# Mutating a minibinder against a Salipiger STAS domain

The target is a STAS domain-containing protein from Salipiger, and the sequence used here may be just one domain of it.

Target sequence: MTDVHFHALEPARNRNGEDALVPFLLGARHLPVTISARDVGRLDSHRLQILLVAQKQWASEGIAFQLTDANDTFRAGLERLGLAPDHFDKDPLQ

Starting minibinder, 91 residues: SKEEKKVDEALKNLAKKKKSKSLYDQLKDLIKYVLRDEKDEKFKEELVKVIEKSEDKSPKEAKLIIAKFLKEKVKDPDAIEVIELMPQLVQ

The predicted pose of the binder on its target:
Amino acid sequence: MTDVHFHALEPARNRNGEDALVPFLLGARHLPVTISARDVGRLDSHRLQILLVAQKQWASEGIAFQLTDANDTFRAGLERLGLAPDHFDKDPLQ
Amino acid sequence: SKEEKKVDEALKNLAKKKKSKSLYDQLKDLIKYVLRDEKDEKFKEELVKVIEKSEDKSPKEAKLIIAKFLKEKVKDPDAIEVIELMPQLVQ
């Protein structure tokens, strides 16, 4: 039975060391992941860099890394931080 | 910057020797992020030497060596967390 590891991004970065993104990624190493941006209220540069590192690592391993439910706030955050608003829409394996 | 160009060239040479474009892609963006606020050109010169020394290592070990060096020199806690993620993901 194949499990898809799923994580919903929190609305904003948790600065007190309790942000769940890094622990999620470490627990899902070498496994396909889906990350939802549905709840994002503000995309910070820190979480963006974590997502970029993970995207490239998963791509280098040939494993699916999918971001879903990108809302207008998430896409505006990408633009503010210097990326195309559809940066995560494409699977880097393709 | 002159030293930033040397870092980029060292990364290209490492990736070419390892026949791994993904190694360049992974390290380039990490290093660009880490160096975004770095003003110490001596740090960049030391990084070039570390990259060159990693040419004798596997791609996995090269990433670990470079990440270890970056972590030891960088003080920004946000940058440290990003640097640490790369070697942790490969374990």
């Amino acid at each position: 039975m194949t499990d898809v590891h799923f994580h919903a991004l929190e609305p904003a970065r948790n600065r007190n060391g309790e942000d769940a993104l890094v622990p999620f990624l470490l627990g899902a190493r070498h496994l396909p992941v889906t990350i939802s941006a549905r709840d994002v209220g503000r995309l910070d540069s820190h979480r963006l860099q974590i997502l970029l590192v993970a995207q490239k690592q998963w791509a280098s391993e040939g494993i699916a890394f999918q971001l879903t439910d990108a809302n207008d706030t998430f896409r505006a955050g990408l633009e503010r931080l210097g990326l195309a608003p559809d940066h995560f829409d494409k699977d880097p394996l393709q | 910057s002159k030293e930033e160009k040397k870092v980029d060239e060292a990364l290209k040479n490492l990736a070419k020797k390892k026949k791994s474009k993904s190694l360049y892609d992974q390290l380039k963006d990490l290093i660009k992020y880490v160096l975004r606020d770095e003003k110490d050109e001596k740090f960049k010169e030391e990084l070039v030497k570390v990259i060159e020394k990693s040419e004798d290592k596997s791609p996995k070990e090269a990433k670990l060596i470079i990440a270890k060096f970056l972590k030891e020199k960088v003080k920004d806690p946000d940058a440290i967390e990003v640097i640490e993620l790369m070697p942790q993901l490969v374990q």

The target's site is mostly helical. One stretch carries V22, L25 and L26, another runs from S45 to E61, and loops contribute R13 and R29. The binder faces it mainly with helices 2 and 5. All structures and effects on binding here are a model's predictions, not measurements.

## D25E, Q26M and Q88K

The first mutant changes D to E at position 25, Q to M at 26 and Q to K at 88. D25 grazes target K56, Q26 rests against it, and Q88 touches target L26 and makes a backbone hydrogen bond to R29. Introduced into the starting design, the mutations produce a predicted gain in binding and are carried forward.

The longer E25 takes over a salt bridge to target K56 from binder D29, M26 reaches target Q57 as well, and K88 keeps the old contacts. Binder S22 and K63 also join the interface. Fuller coverage around target K56 may help, though no mutation can be credited alone.

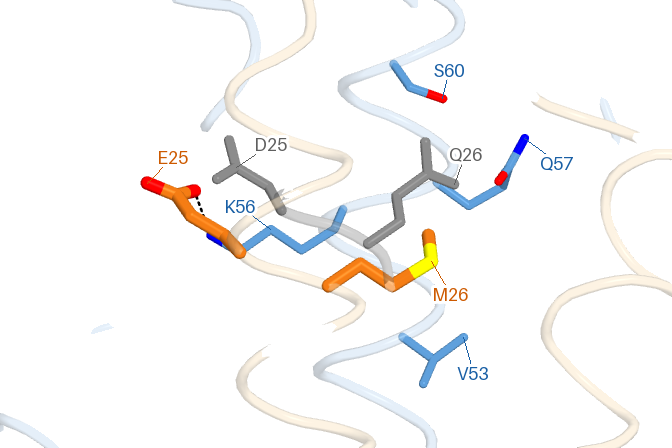
Q26M and D25E near target V53, K56, Q57 and S60, with old side chains gray, new ones orange and target residues blue. Here and below, any dashes link polar atoms that lie close in one sampled model; the text follows the consensus of the predictions, so the two can differ.

## S22D and Y33Q

In helix 2, S to D at position 22 accompanies Y to Q at 33. S22 lies against target K56 and S60, and Y33 against Q49. The mutant is predicted to perform far worse than the best design so far. Q33 hydrogen-bonds to target Q49, but D22 holds no lasting contact. The new bond may be poor compensation for losing the ring and the packing at 22.

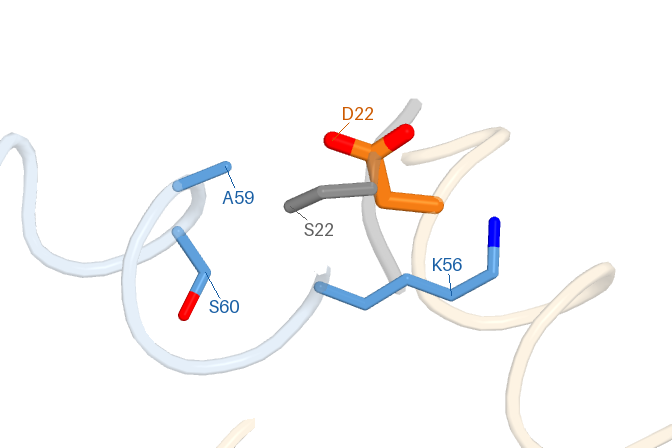
S22D with target K56, A59 and S60.

## L30A, K63E and V82K

This mutant changes L to A at position 30, K to E at 63 and V to K at 82. L30 brushes target V53, K63 hydrogen-bonds to Q57, and V82 touches Q49. Predicted affinity drops sharply, and the model cannot place the binder reliably. A smaller side chain, a reversed charge or a crowded lysine could each be responsible.

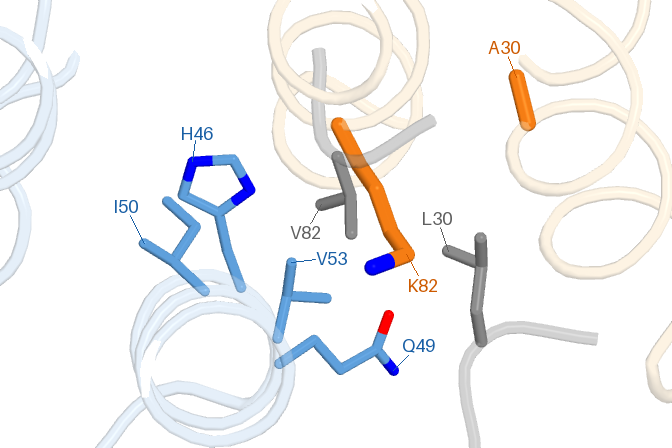
V82K and L30A with target H46, Q49, I50 and V53.

## E81L

E to L at position 81 replaces a helix 5 residue that touches target V22 and hydrogen-bonds to H46. The prediction is much reduced binding, with no dependable docking. Leucine cannot form that hydrogen bond, which may explain the loss.

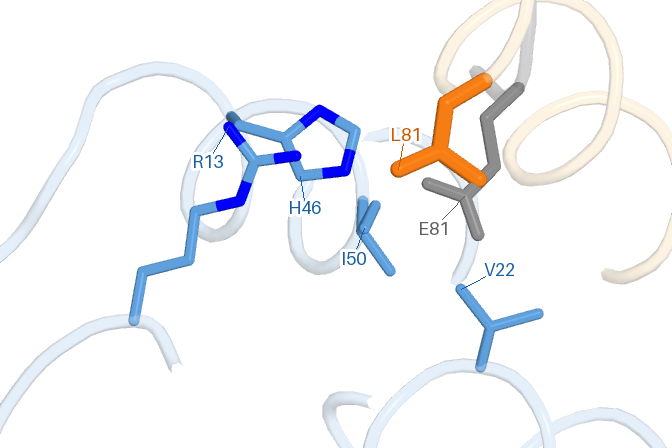
E81L overlaid on the earlier pose, with target R13, V22, H46 and I50.

## L30Q and L85K

Here L to Q at position 30 joins L to K at 85. L30 is marginal to the interface, while L85 nestles among target L26, I50 and V53. The computed call is far worse, and the binder's placement is uncertain. A charge in this greasy patch is probably costly, though Q30 may also disturb the binder's own packing.

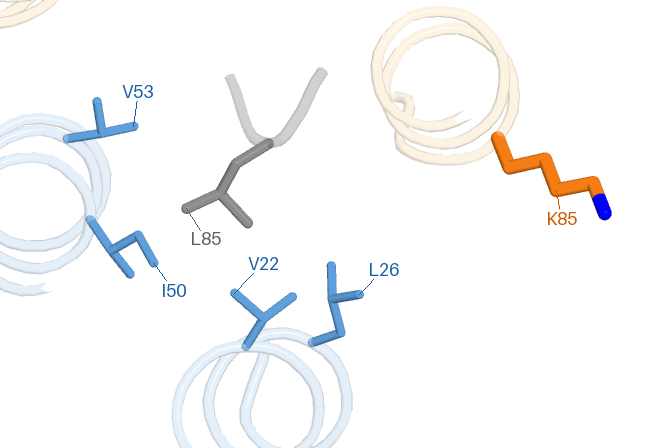
L85K overlaid on the earlier pose, with target V22, L26, I50 and V53.

## Y33D

Y to D at position 33 swaps the ring lying against target Q49 for a short acid. This greatly weakens predicted binding and leaves no trustworthy complex. Aspartate presumably cannot cover the surface that tyrosine does.

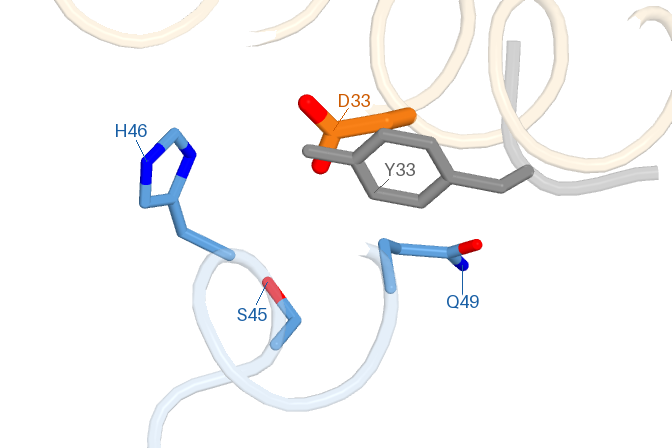
Y33D with target S45, H46 and Q49.

## M26L

M to L at position 26 alters the contact with target K56 and Q57. Introduced into the best design so far, it produces a large predicted loss in binding. The leucine touches target V53 and K56 but misses Q57, and binder S22 and L85 lose contacts too. Methionine's longer, unbranched chain seems to fit better.

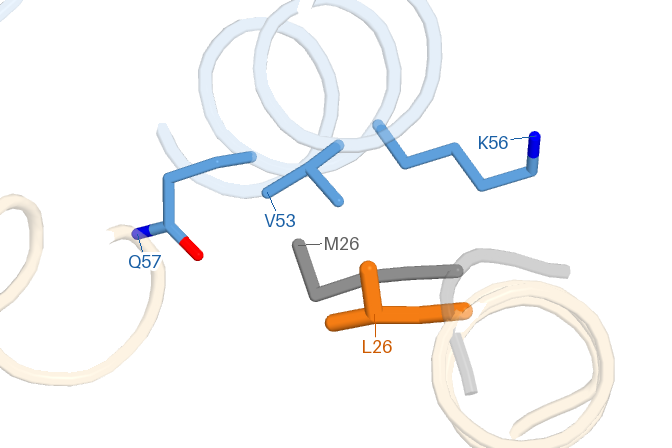
M26L with target V53, K56 and Q57.

## S22V, D29S and D56K

This mutant changes S to V at position 22, D to S at 29 and D to K at 56. S22 touches target K56 and S60, D29 skims Q49 and L52, and binder D56 has no regular target partner. It is expected to perform far worse than the best design so far.

The valine touches only target S60, S29 hydrogen-bonds to Q49, and the new lysine stays off the interface. Trading away acids near a site bearing target K56 may hurt, but the effects cannot be separated.

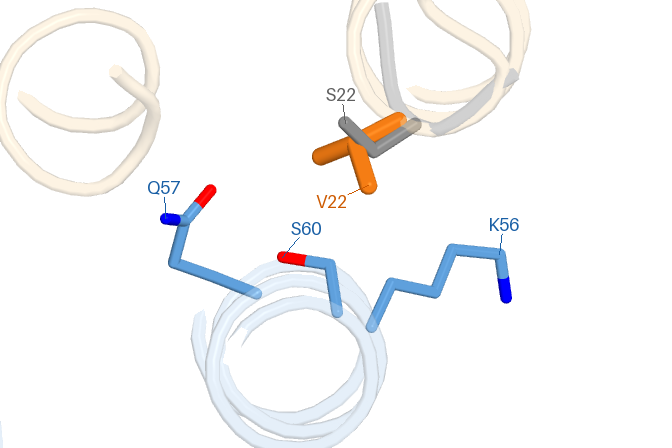
S22V with target K56, Q57 and S60, the old binder overlaid on the new pose.

## S22M, D78T and L85V

S to M at position 22 comes with D to T at 78 and L to V at 85. S22 meets target K56 and S60, D78 forms a salt bridge with R13, and L85 covers L26, I50 and V53. Modelled affinity falls steeply.

M22 adds target Q57, but binder E25 and M26 lose their packing there or at K56. T78 offers target R13 a hydrogen bond in place of the salt bridge, and V85 touches target V22 and I50 while missing L26 and V53. Any of these losses could outweigh the gains.

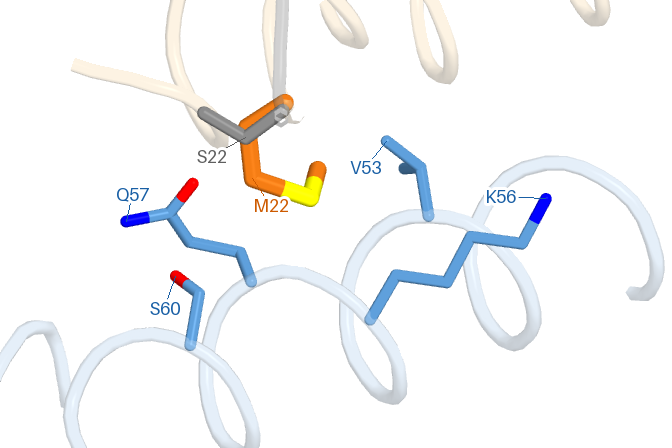
S22M with target V53, K56, Q57 and S60, the old binder overlaid on the new pose.

## D29S and L30G

D to S at position 29 and L to G at 30 replace residues in light contact with target Q49, L52 and V53. The forecast is much reduced binding. S29 hydrogen-bonds to target Q49, G30 only grazes it, and binder S22 slips off K56. Glycine may also loosen helix 2.

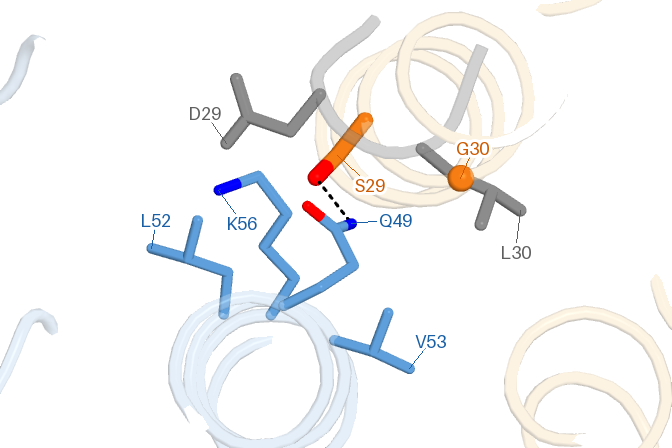
D29S and L30G with target Q49, L52, V53 and K56.

## E81M

E to M at position 81 puts a flexible, nonpolar chain where glutamate meets target V22 and H46. The predicted call is far worse, without a convincing bound arrangement. Since leucine fares similarly, the polar link to target H46 probably matters.

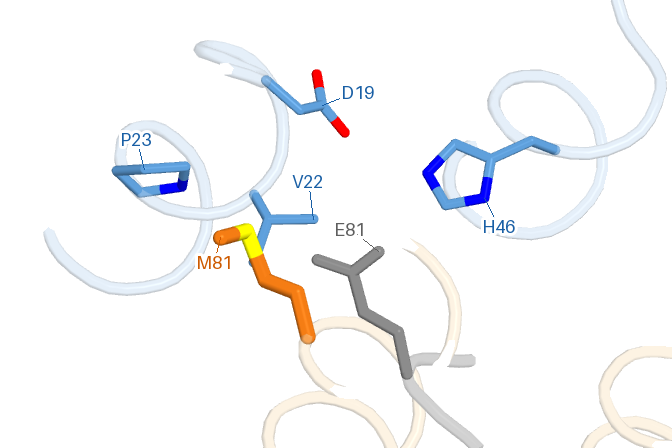
E81M with target D19, V22, P23 and H46.

## D29H and M86F

This mutant changes D to H at position 29 and M to F at 86. D29 lightly touches target Q49 and L52, and M86 brushes V53. The pair strongly weakens predicted binding, and docking becomes unreliable. Either ring may be too bulky for its place.

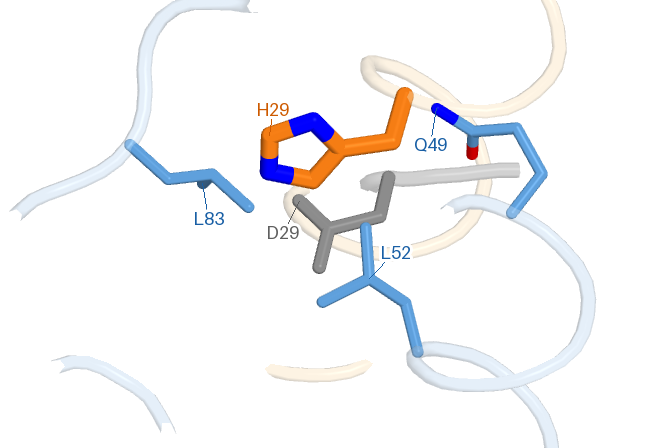
D29H with target Q49, L52 and L83.

## Y33F

Y to F at position 33 removes just the hydroxyl from the ring against target Q49. In the best design so far, this produces a large computed loss in binding, with no credible placement. Given the aspartate result, both ring and hydroxyl may matter, though the contacts do not show what the hydroxyl does.

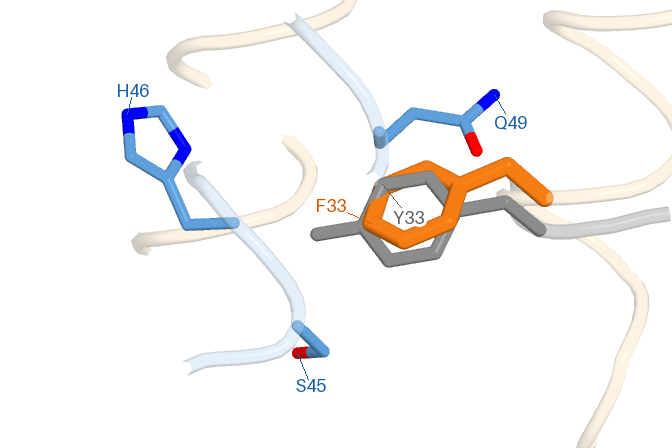
Y33F with target S45, H46 and Q49.

## S22V

S to V at position 22, beside target K56 and S60, now comes alone. The mutant is predicted to perform better than the best design so far and replaces it.

Valine keeps both contacts and adds target L93, while binder D29 regains its salt bridge to K56. A compact nonpolar group probably suits this edge. The earlier loss in a mutant containing S22V therefore likely comes from its companion mutations or their combination.

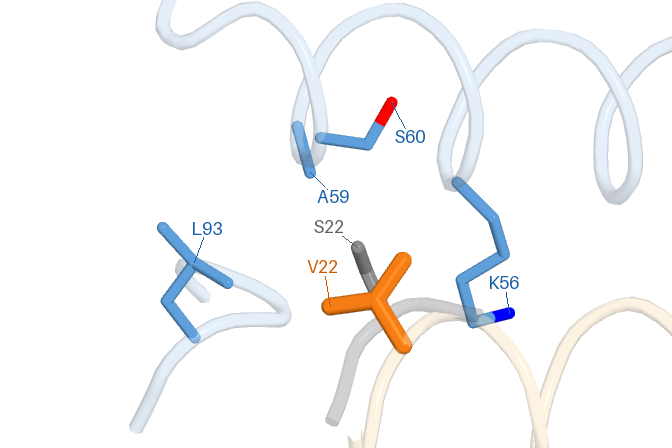
S22V with target K56, A59, S60 and L93.

## K2N and D29S

K to N at position 2 accompanies D to S at 29. K2 has no stable target contact, while D29 now pairs with target K56. Predicted affinity goes down. N2 stays off the interface, S29 hydrogen-bonds to target Q49, and binder E25 picks up a salt bridge to K56. Losing the aspartate is the likelier cause, as every mutant replacing it ranks lower, though always alongside other mutations.

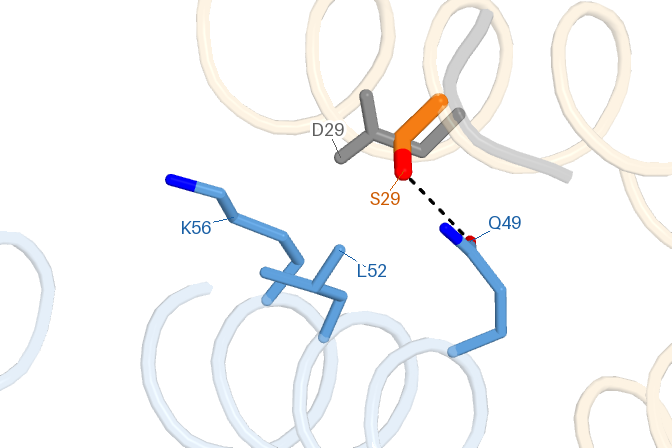
D29S with target Q49, L52 and K56.

## M86T

M to T at position 86 shortens a side chain that just reaches target V53. The model predicts much reduced binding and finds no reliable complex. So light a contact hardly explains this; methionine may also support the binder's own helix packing.

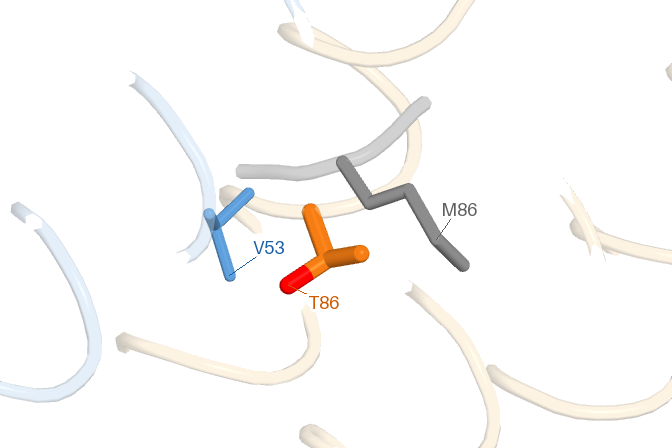
M86T with target V53.

## K75E and P87I

This mutant changes K to E at position 75, in a loop, and P to I at 87, in helix 5. Neither old residue holds a target contact. The computed call is far better, and both mutations are kept.

The new residues also stay clear of the target. Elsewhere, binder K63 adds a hydrogen bond to target S60, L85 trades target V53 for V22, L89 leaves Q57, and E81 nears the like-charged target E18. These shifts do not clearly explain the gain. Removing proline may steady helix 5, and E75 may improve the charge balance, but neither is tested alone.

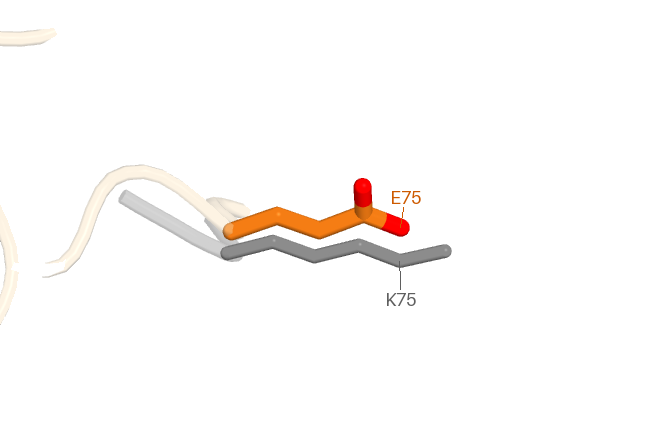
K75E, with no target residue close enough to draw.

## K63L, D78G and L85K

K to L at position 63 joins D to G at 78 and L to K at 85. K63 hydrogen-bonds to target Q57 and S60, D78 pairs with R13, and L85 touches target V22, L26 and I50. Together they greatly weaken predicted binding.

L63 leaves the interface, G78 gives up the salt bridge, and K85 hydrogen-bonds to target H46 while binder E81 loses that bond. Lost polar links and a charge in the nonpolar patch could all contribute.

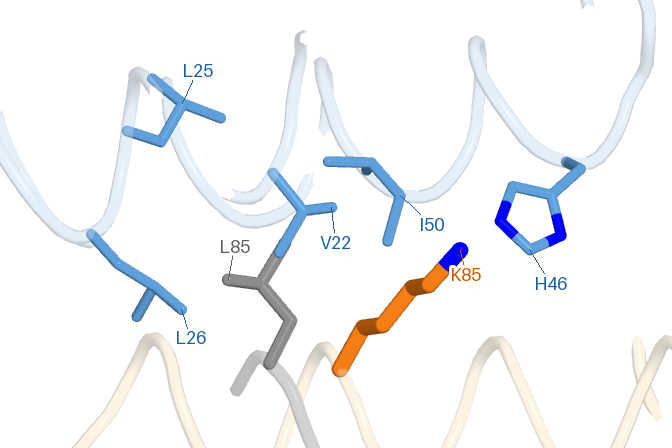
L85K with target V22, L25, L26, H46 and I50.

## D78H and L89T

This mutant changes D to H at position 78 and L to T at 89. D78 pairs with target R13 and touches H46, while L89 sits among target L25, L26, R29 and W58. Introduced into the best design so far, the mutations produce a large predicted loss in binding. H78 retains only target H46, and T89 only W58. The missing salt bridge and underfilled pocket are both plausible causes.

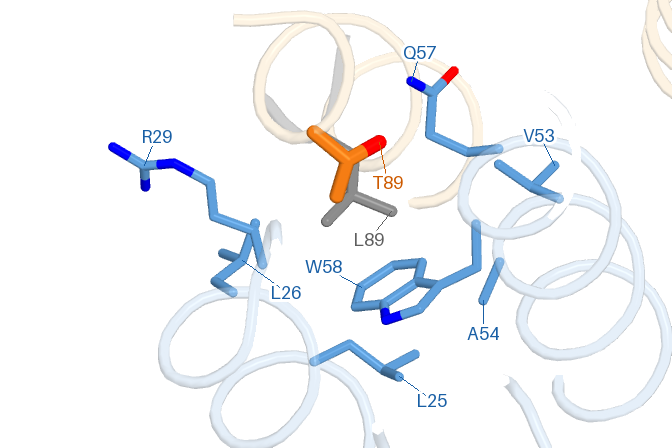
L89T with target L25, L26, R29, V53, A54, Q57 and W58.

## The resulting design

The best design overall carries S22V, D25E, Q26M, K75E, P87I and Q88K. It is predicted to bind far better than the start, with a confidently modelled interface.

Final sequence: SKEEKKVDEALKNLAKKKKSKVLYEMLKDLIKYVLRDEKDEKFKEELVKVIEKSEDKSPKEAKLIIAKFLKEKVEDPDAIEVIELMIKLVQ

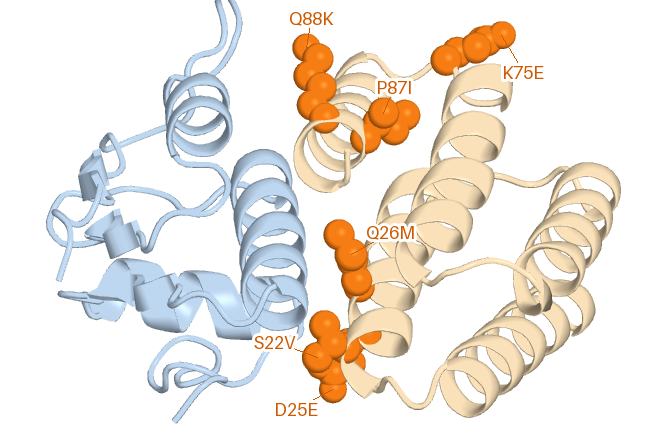
The final complex, target pale blue and binder pale orange, with side chains that differ from the start as orange spheres.

## What this target wants

On helix 2, the predictions favor surrounding target K56 with a compact valine at 22, a flexible methionine at 26 and acids at 25 and 29. They favor tyrosine at 33 against target S45 and Q49, where even phenylalanine falls short. Nearby, binder K63 supplies hydrogen bonds to target Q57 and S60.

On helix 5, they favor aspartate at 78 for target R13, glutamate at 81 for H46, and methionine at 86 beside V53. Leucines at 85 and 89 fill the nonpolar surface around target L26, although these, like K63 and D78, are only replaced in combination. Off the interface, E75 with I87 is favored as a pair.

The predictions argue against nonpolar residues at 81, leucine at 26 and threonine at 86, and less directly against lysine at 85 or shrinking the side chains at 30 and 89.